A tryptophan on a proline-rich loop marked this site on the mini-circle protein of Actinomycetes, where it formed part of a cluster of aromatic side chains.

The target sequence: MNATTESQALTGERAELVALLERHRGFLLQTAQGLTESQARTASTVSALTIASLLKHVADTEEQWFRFALEGASAFTAVYTDDVDWDAVATEGESNGGDWSDSEWTDTRFVLADHETLEFLRARIEQVAGRTEEILRTADLDVVHDLPVAPWFEPGAAWSVRRVALHMLAEISQHSGHADIIREAIDGARTMG

The starting design, a 63-residue minibinder with three helices: QKELSETVKDLLMEFIYVRQQYNRGKYDEETKEEAKEVLKELFKDGITKKEVKAIVNFKKLMQ

Co-folded model of the target and the binder:
């Protein structure tokens, strides 16, 4: 009687969104099955992407987008400034153009801490997925939030909760394709048998 | 709601691209210096370091 995987407890569009997210998340997780920690951190193609970095990125991205679905654009400013003390940096070095430190140049999407093992990342994906399903079960899919100001959006651009779910489906699907090719390059395993 | 000029938009996209190349294995001093010059132009146009970082971090969610 648990609703997390039970499409009959969800109906209509909500059930479709949850089911598709779960299916494609499953394909992504399948690409990591049987890998060692070293293999999961291997850049096996011309790309710097690894299986582990994709798992991390998908979990972090899904979590942040569904926080946006609940809170609006403020969800972004609170979360992804945690790598750097913005207040300390902003007070003195802000006007000195070009003095970013080496750590500030690093794209943390591709940097894995030692504790970010496959076991940790799998559990994190599943935890985030549970929160996503809870939101999709109850939230008004038609609620719209203004997006933050960015060069790739028209002024006043806004997304609905539905659009967030569709964006995450696209994100997971695209990165599952990346992961499938990365996995095949490691040991020949493929989801597309 | 703040609107970005076309010049600032172009500079932000250029900075994001150059930083992305640096992080994806094109690690040389010329690439890093190019990115620093773009930042100087952004700062001259009134965009703060904090704002650049926020936009760069938000870009991560679009990919």
């Amino acid at each position: 009687m648990n609703a997390t995987t039970e499409s009959q407890a969800l109906t209509g569009e909500r059930a479709e969104l949850v089911a598709l997210l779960e299916r494609h998340r499953g394909f992504l997780l399948q690409t990591a099955q049987g890998l060692t920690e070293s293999q999961a951190r291997t850049a096996s193609t011309v790309s710097a992407l690894t299986i582990a970095s994709l798992l991390k990125h998908v979990a972090d991205t899904e979590e942040q987008w569904f926080r946006f679905a609940l809170e609006g654009a403020s969800a972004f400013t609170a979360v992804y400034t945690d790598d750097v003390d913005w207040d300390a940096v902003a007070t003195e070095g802000e006007s000195n153009g070009g003095d970013w430190s080496d750590s500030e140049w690093t794209d943390t999407r591709f940097v894995l801490a030692d504790h970010e093992t496959l076991e940790f990342l799998r559990a994190r994906i599943e935890q985030v997925a549970g929160r996503t399903e809870e939101i999709l079960r109850t939230a008004d899919l038609d609620v719209v939030h203004d997006l933050p100001v960015a060069p790739w959006f028209e002024p006043g651009a806004a997304w609905s909760v539905r659009r967030v779910a569709l964006h995450m489906l696209a994100e997971i699907s695209q990165h599952s394709g990346h992961a499938d090719i990365i996995r095949e390059a490691i040991d020949g395993a493929r989801t597309m048998g | 709601q703040k609107e970005l000029s076309e010049t600032v938009k172009d500079l932000l996209m250029e900075f994001i691209y150059v930083r992305q190349q640096y992080n994806r294995g094109k690690y040389d001093e010329e690439t890093k210096e190019e990115a620093k010059e773009v930042l100087k132009e952004l700062f001259k146009d009134g965009i703060t370091k904090k704002e650049v970082k926020a936009i760069v971090n938000f870009k991560k969610l679009m990919q």

That tryptophan was the target's W152. The binder's third helix laid F58 and M62 against it and against the target's W65 and F153. The first helix reached both the target's P151 and an acidic loop bearing W100 and W105, which the second helix also touched. All structures and changes in binding described here were computed, and none was measured.

Round 1 predicted that, should the binder carry Q1I, K9R and F43M, its affinity would hold about steady. R9 kept the lysine's contact with the target's P151 and added hydrogen bonds to the backbone of P151 and F153. I1 settled against the target's V149, and M43 against its G97, but the binder's E3 and K50 lost contacts. The starting design stayed.

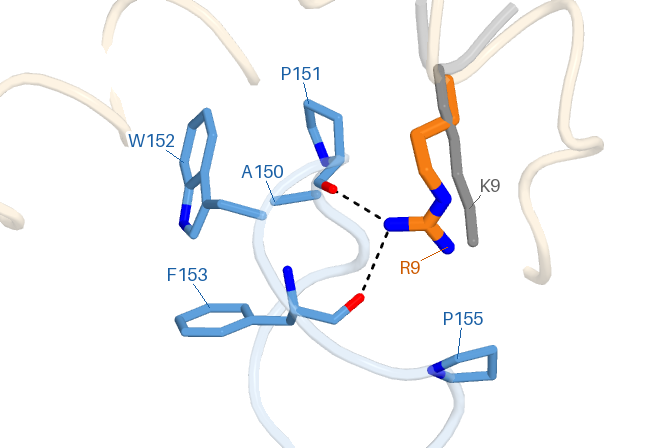
K9R beside the target's P151 and F153, with the old side chain gray, the new one orange and target residues blue. Dashes in these pictures mark polar contacts in a single prediction; the discussion ignores those that don't recur across predictions.

I'd call round 2, with F15Y, R24E and K49D, a loser for predicted binding. F15 had rested on the target's W100 and W105, K49 had formed a salt bridge with its E104, and R24 had made no lasting contact. The variant could not be placed reliably, so its contacts were unknown. Added negative charge may have suited the acidic loop poorly, but no single mutation could be blamed.

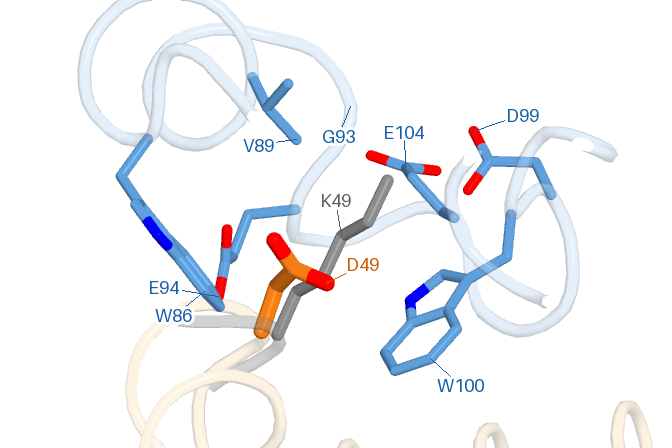
K49D near the target's D99, W100 and E104, with the variant laid onto the earlier design's pose.

Round 3 concerned K2M, L12Y and K49H: modelled binding held. H49 stayed against the target's W100 but gave up the salt bridge to E104, suggesting that this pairing was dispensable. Y12 lay on the target's P151 as the leucine had, and position 2 still only grazed its V149. None was kept.

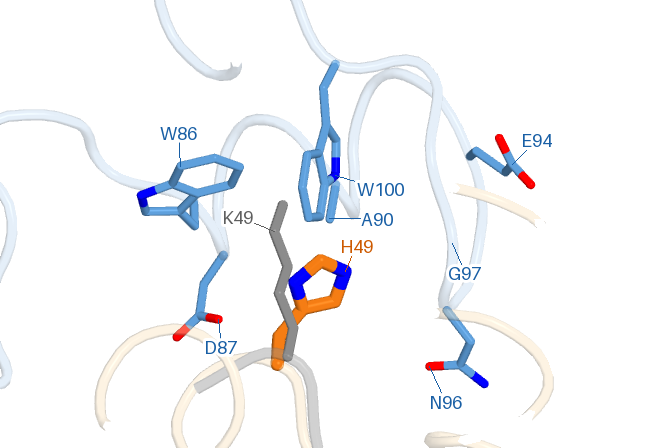
K49H among the target's W86, E94 and W100.

With K2F, L39I and M62F in round 4, affinity was expected to fall steeply. M62 had nestled among the target's W65, W152, F153 and W159, while L39 had touched its W100 and K2 had brushed its V149. No trustworthy arrangement emerged for the variant. A rigid ring may not have fitted where flexible methionine did, although the other mutations could have contributed.

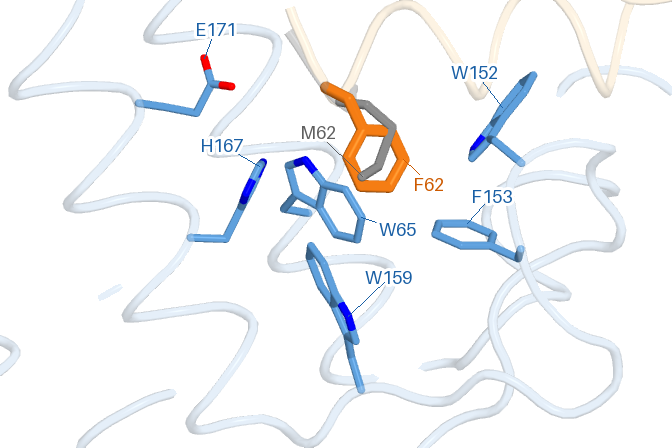
M62F amid the target's W65, W152, F153 and W159.

I'd call K26Q and K49R, in round 5, neutral for predicted binding. R49 preserved the salt bridge to the target's E104 and hydrogen-bonded to the backbone of G97 and D99, while the binder's K53 lost its own bridge to that glutamate. Position 26 remained off the interface. The start was still the best design so far.

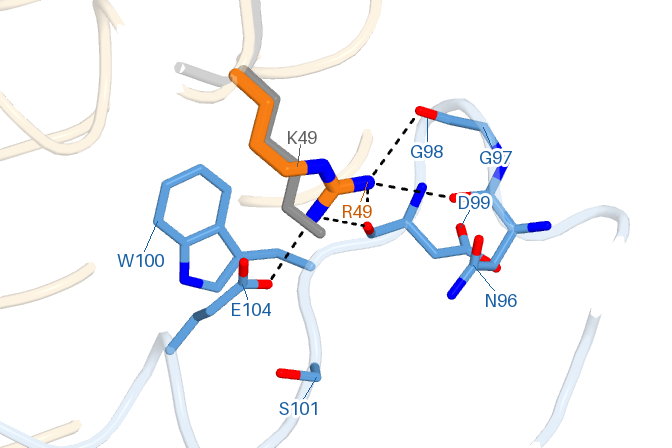
K49R with the target's G97, D99 and E104.

Round 6 brought Q1M, K59W and K60W: computed binding improved. K60 had paired with the target's D107; W60 gave that up and lay against the target's H57 and R109, both plausible partners for a broad aromatic face. W59 kept the contact with the target's W152, and M1 merely skimmed its V149. Larger packing surfaces may have outweighed the lost bridge and the backbone hydrogen bonds lost by the binder's L61 and Q63. All three mutations were carried forward, their separate shares unknown.

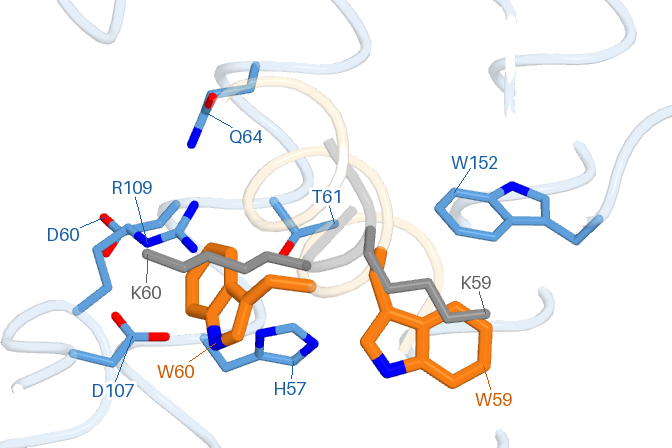
K60W and K59W beside the target's H57, D107, R109 and W152.

Should that new design carry M13L, R19F and K49E, round 7 predicted, its affinity would hardly move. L13 retained the target's P151 but let go of W152. F19 exchanged the arginine's polar bonds to the target's E104 and D107 for packing against W105, and E49 made no persistent contact. An acid at position 49 was thus tolerated here, which weakened charge alone as an explanation of round 2. The mutations were dropped.

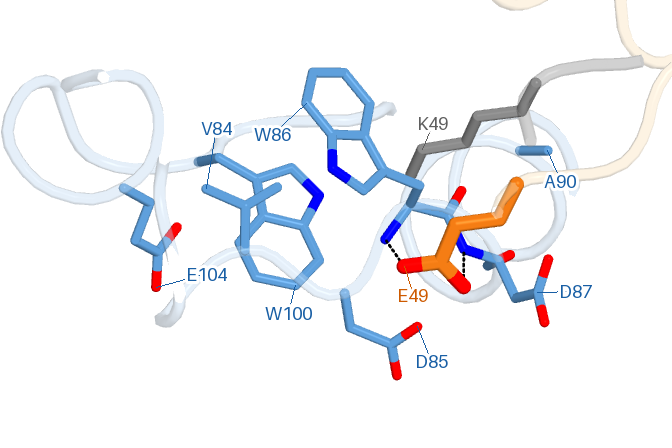
K49E near the target's W86, W100 and E104.

I'd call round 8, with K49R and A54F, a winner for predicted binding. A54 had scarcely reached the target's Y80, whereas F54 met its F76, T77, Y80 and P148, a largely nonpolar patch suited to a phenyl ring. R49 kept the salt bridge to the target's E104. Since K49R had appeared in a neutral round, filling this patch seemed the likelier cause, though A54F was never tested alone. Both entered the best design so far.

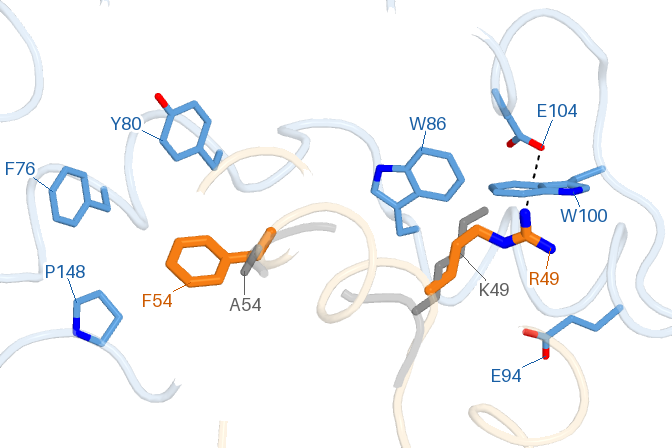
K49R and A54F with the target's F76, Y80, E104 and P148.

For K26Q, A35M and L61Y, in round 9, the modelled consequence was stronger binding. M35 spanned the target's W100 and W105, where alanine had reached only W105, and the binder's L39 also gained that tryptophan. Y61 occupied much the same place as the leucine, against the target's T61, Q64, W65 and F76, and Q26 stayed clear of the target. Fuller coverage of the tryptophans was a plausible but unproven reason. All three were kept.

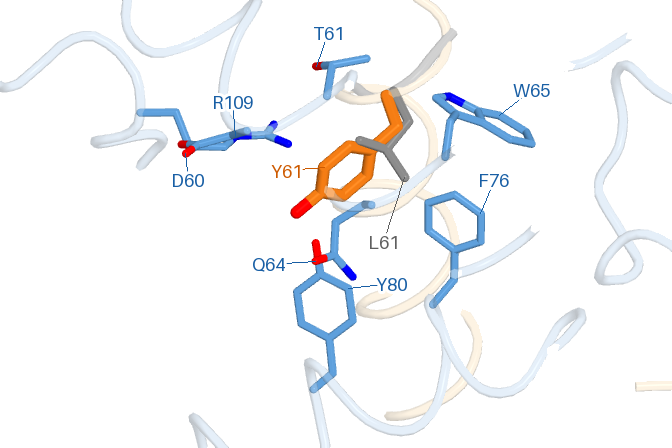
L61Y beside the target's T61, Q64, W65 and F76.

With K9R, Y22W and K50S in round 10, affinity was expected to stay level. R9 again bonded to the target's backbone at P151 and F153, and W22 turned a marginal contact into packing against its D102 and a hydrogen bond to T106. In exchange, S50 left the target's W86 and D87, and the binder's R19 lost its bond to T106. Gains and losses may have cancelled, and nothing was adopted.

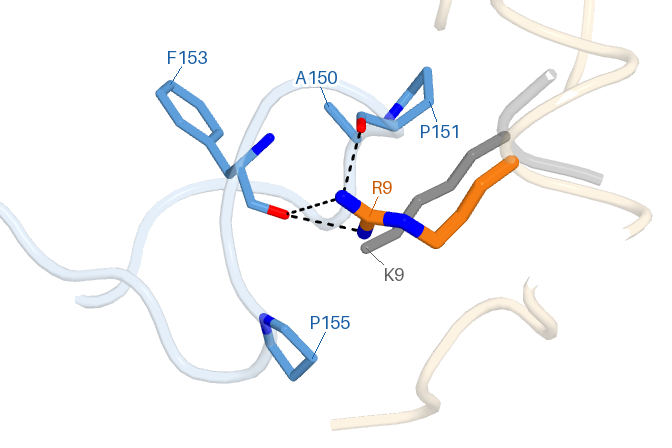
K9R next to the target's A150, P151 and F153.

I'd call I16V and K50S, in round 11, neutral for computed binding. The shorter V16 no longer reached the target's W152, and S50 touched its W86 but not D87. Neither lost contact appeared to bear much load. The round 9 design remained the best design so far.

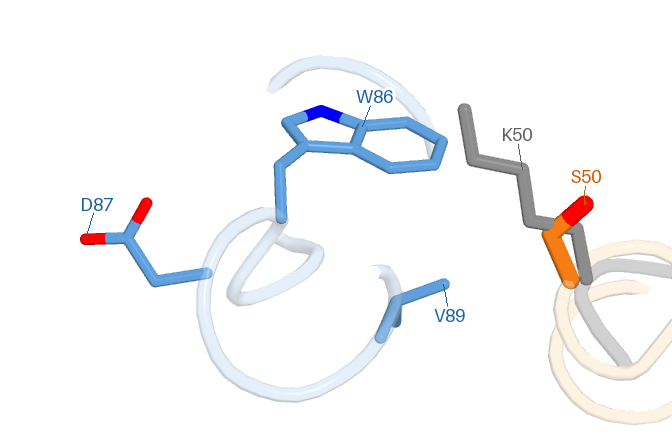
K50S near the target's W86, D87 and V89.

Round 12 concerned K32F, L39F and Y61W: predicted binding worsened. F32 stayed on the target's W100 but lost the lysine's salt bridge to D102. F39 touched both the target's W100 and W105, while the binder's M35 slipped off W105 and its R19 lost contacts nearby. W61 added the target's D60 to the tyrosine's neighbours. The missing bridge or crowding by larger rings could have been responsible.

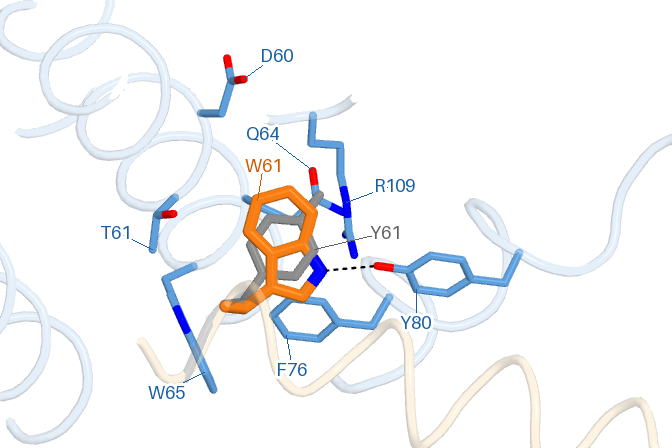
Y61W among the target's D60, Q64, W65 and F76.

Should the binder carry Y22W, N57R and Y61L, round 13 predicted, its affinity would be much the same. W22 lay against the target's D102 and W105, and R57 stayed on its Y80 while adding a salt bridge to D83. L61 made the same contacts as the tyrosine, suggesting that either residue served there. The contacts did not explain why the additions brought no gain, and the variant was set aside.

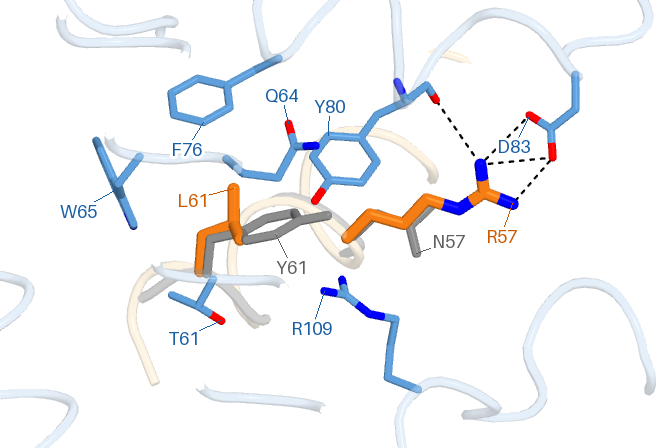
Y61L and N57R with the target's W65, F76, Y80 and D83.

I'd call round 14, with I55L, F58M and Q63A, a heavy loser for predicted binding. L55 still met the target's A150, P151 and W152, and A63 kept the backbone hydrogen bonds to its E171 and H175. M58 lost the target's A150 but retained the phenylalanine's other neighbours. Such modest changes hardly explained the drop. Methionine may have filled the aromatic pocket less well than a flat ring, or the altered branching at position 55 may have mattered.

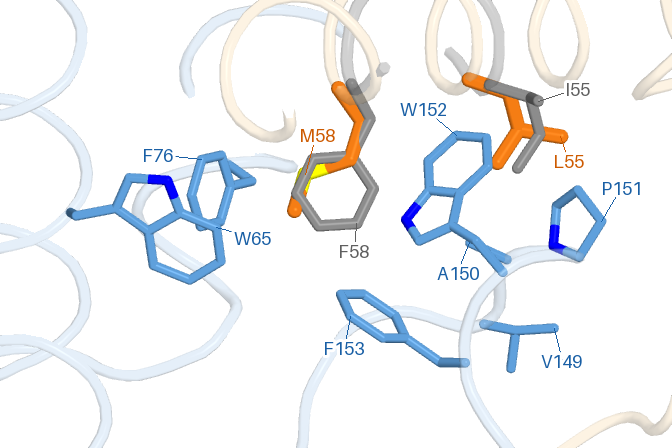
F58M and I55L amid the target's W65, F76, A150, W152 and F153.

Round 15 brought K9R, K40V and K50S: modelled binding was about unchanged. R9 repeated its bonds to the backbone of the target's P151 and F153. V40 came just within reach of the target's N96 and G97, where the lysine had made no stable contact, and S50 lost touch with the target. None was retained.

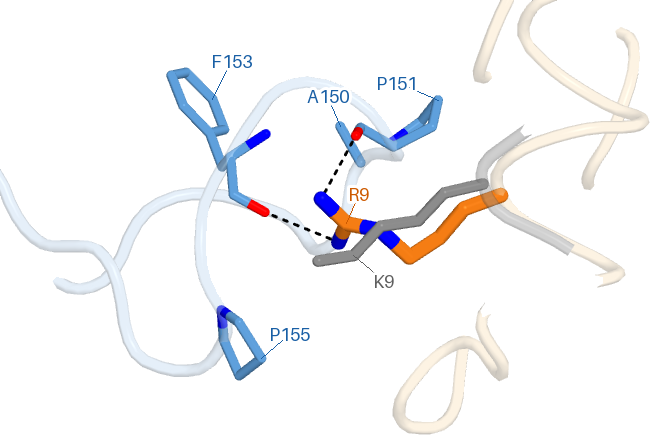
K9R alongside the target's P151, F153 and P155.

With only K9R and Y22W in round 16, affinity was again expected to hold. R9 bonded to the backbone of the target's F153, and W22 engaged its D102 and T106, while the binder's R19 once more lost its bond to T106. Since K50 was intact this time, K50S had probably not been masking a gain in round 10. The best design so far stood.

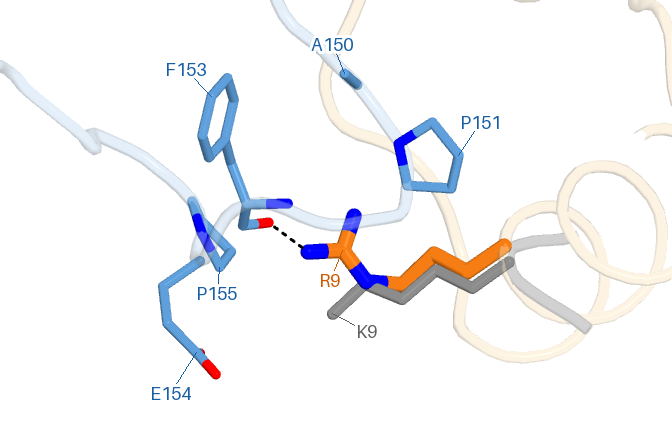
K9R facing the target's P151, F153 and E154.

I'd call R19Y, M35Y and F58A, in round 17, a large loss for computed binding. A58 kept only the target's P148, abandoning W65, F76, A150, W152 and F153. The pose also shifted: Y19 left the target's W105 and T106 for W86 and F110 while staying by D107, and Y35 traded its W100 for W86 and V89. An emptied aromatic pocket would agree with round 14, but the new tyrosines could also have disturbed the fit.

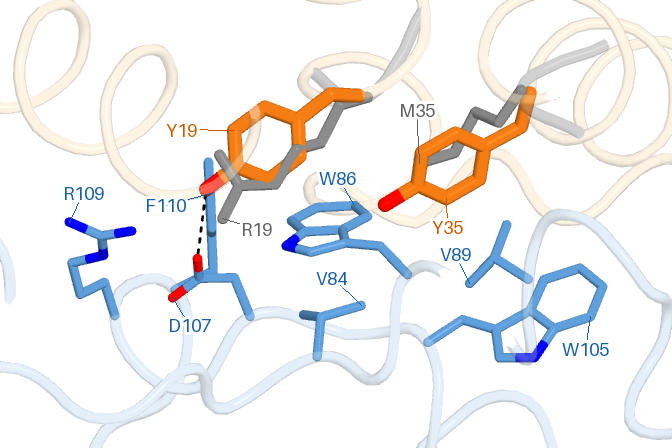
R19Y and M35Y near the target's W86, W105, D107 and F110, with the old binder laid onto the new pose.

The best design overall came from round 9 and was predicted to bind far better than the start, with a confidently modelled interface. It carried Q1M, K26Q, A35M, K49R, A54F, K59W, K60W and L61Y.

Its sequence: MKELSETVKDLLMEFIYVRQQYNRGQYDEETKEEMKEVLKELFKDGITRKEVKFIVNFWWYMQ

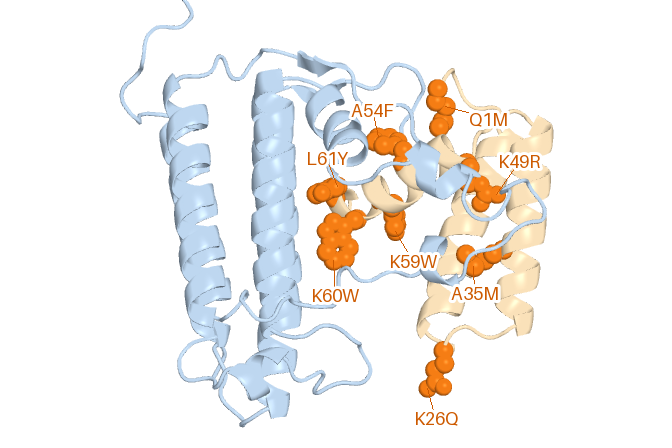
The whole final complex, with the target pale blue, the binder pale orange and side chains that differ from the start as orange spheres.

The predictions favored a binder whose third helix presented large nonpolar side chains to the target's aromatic cluster. At its centre were F58 and M62, against the target's W65, W152 and F153, with the binder's I55 alongside. Every variant that altered any of these fared far worse, though always in company with other mutations. Around that core, the improved designs placed F54 on the target's F76 and Y80, W59 on its W152, and W60 against its H57 and R109. Binder position 61 accepted leucine or tyrosine.

At the target's acidic loop, the predictions favored a mix of packing and polar contacts: binder M35 across the two tryptophans, K32 paired with the target's D102, and binder R19 and N23 bonding to the loop's backbone, although phenylalanine at 19 was tolerated once. Binder positions 9, 22, 49 and 50 allowed substitutions, but extra hydrogen bonds at the rim brought no evident gain. The changes to avoid, on these predictions, were removing the ring at 58 and repeating the combinations that put phenylalanine at 62, bulkier rings at 32, 39 and 61, or tyrosine at 15 with acids at 24 and 49.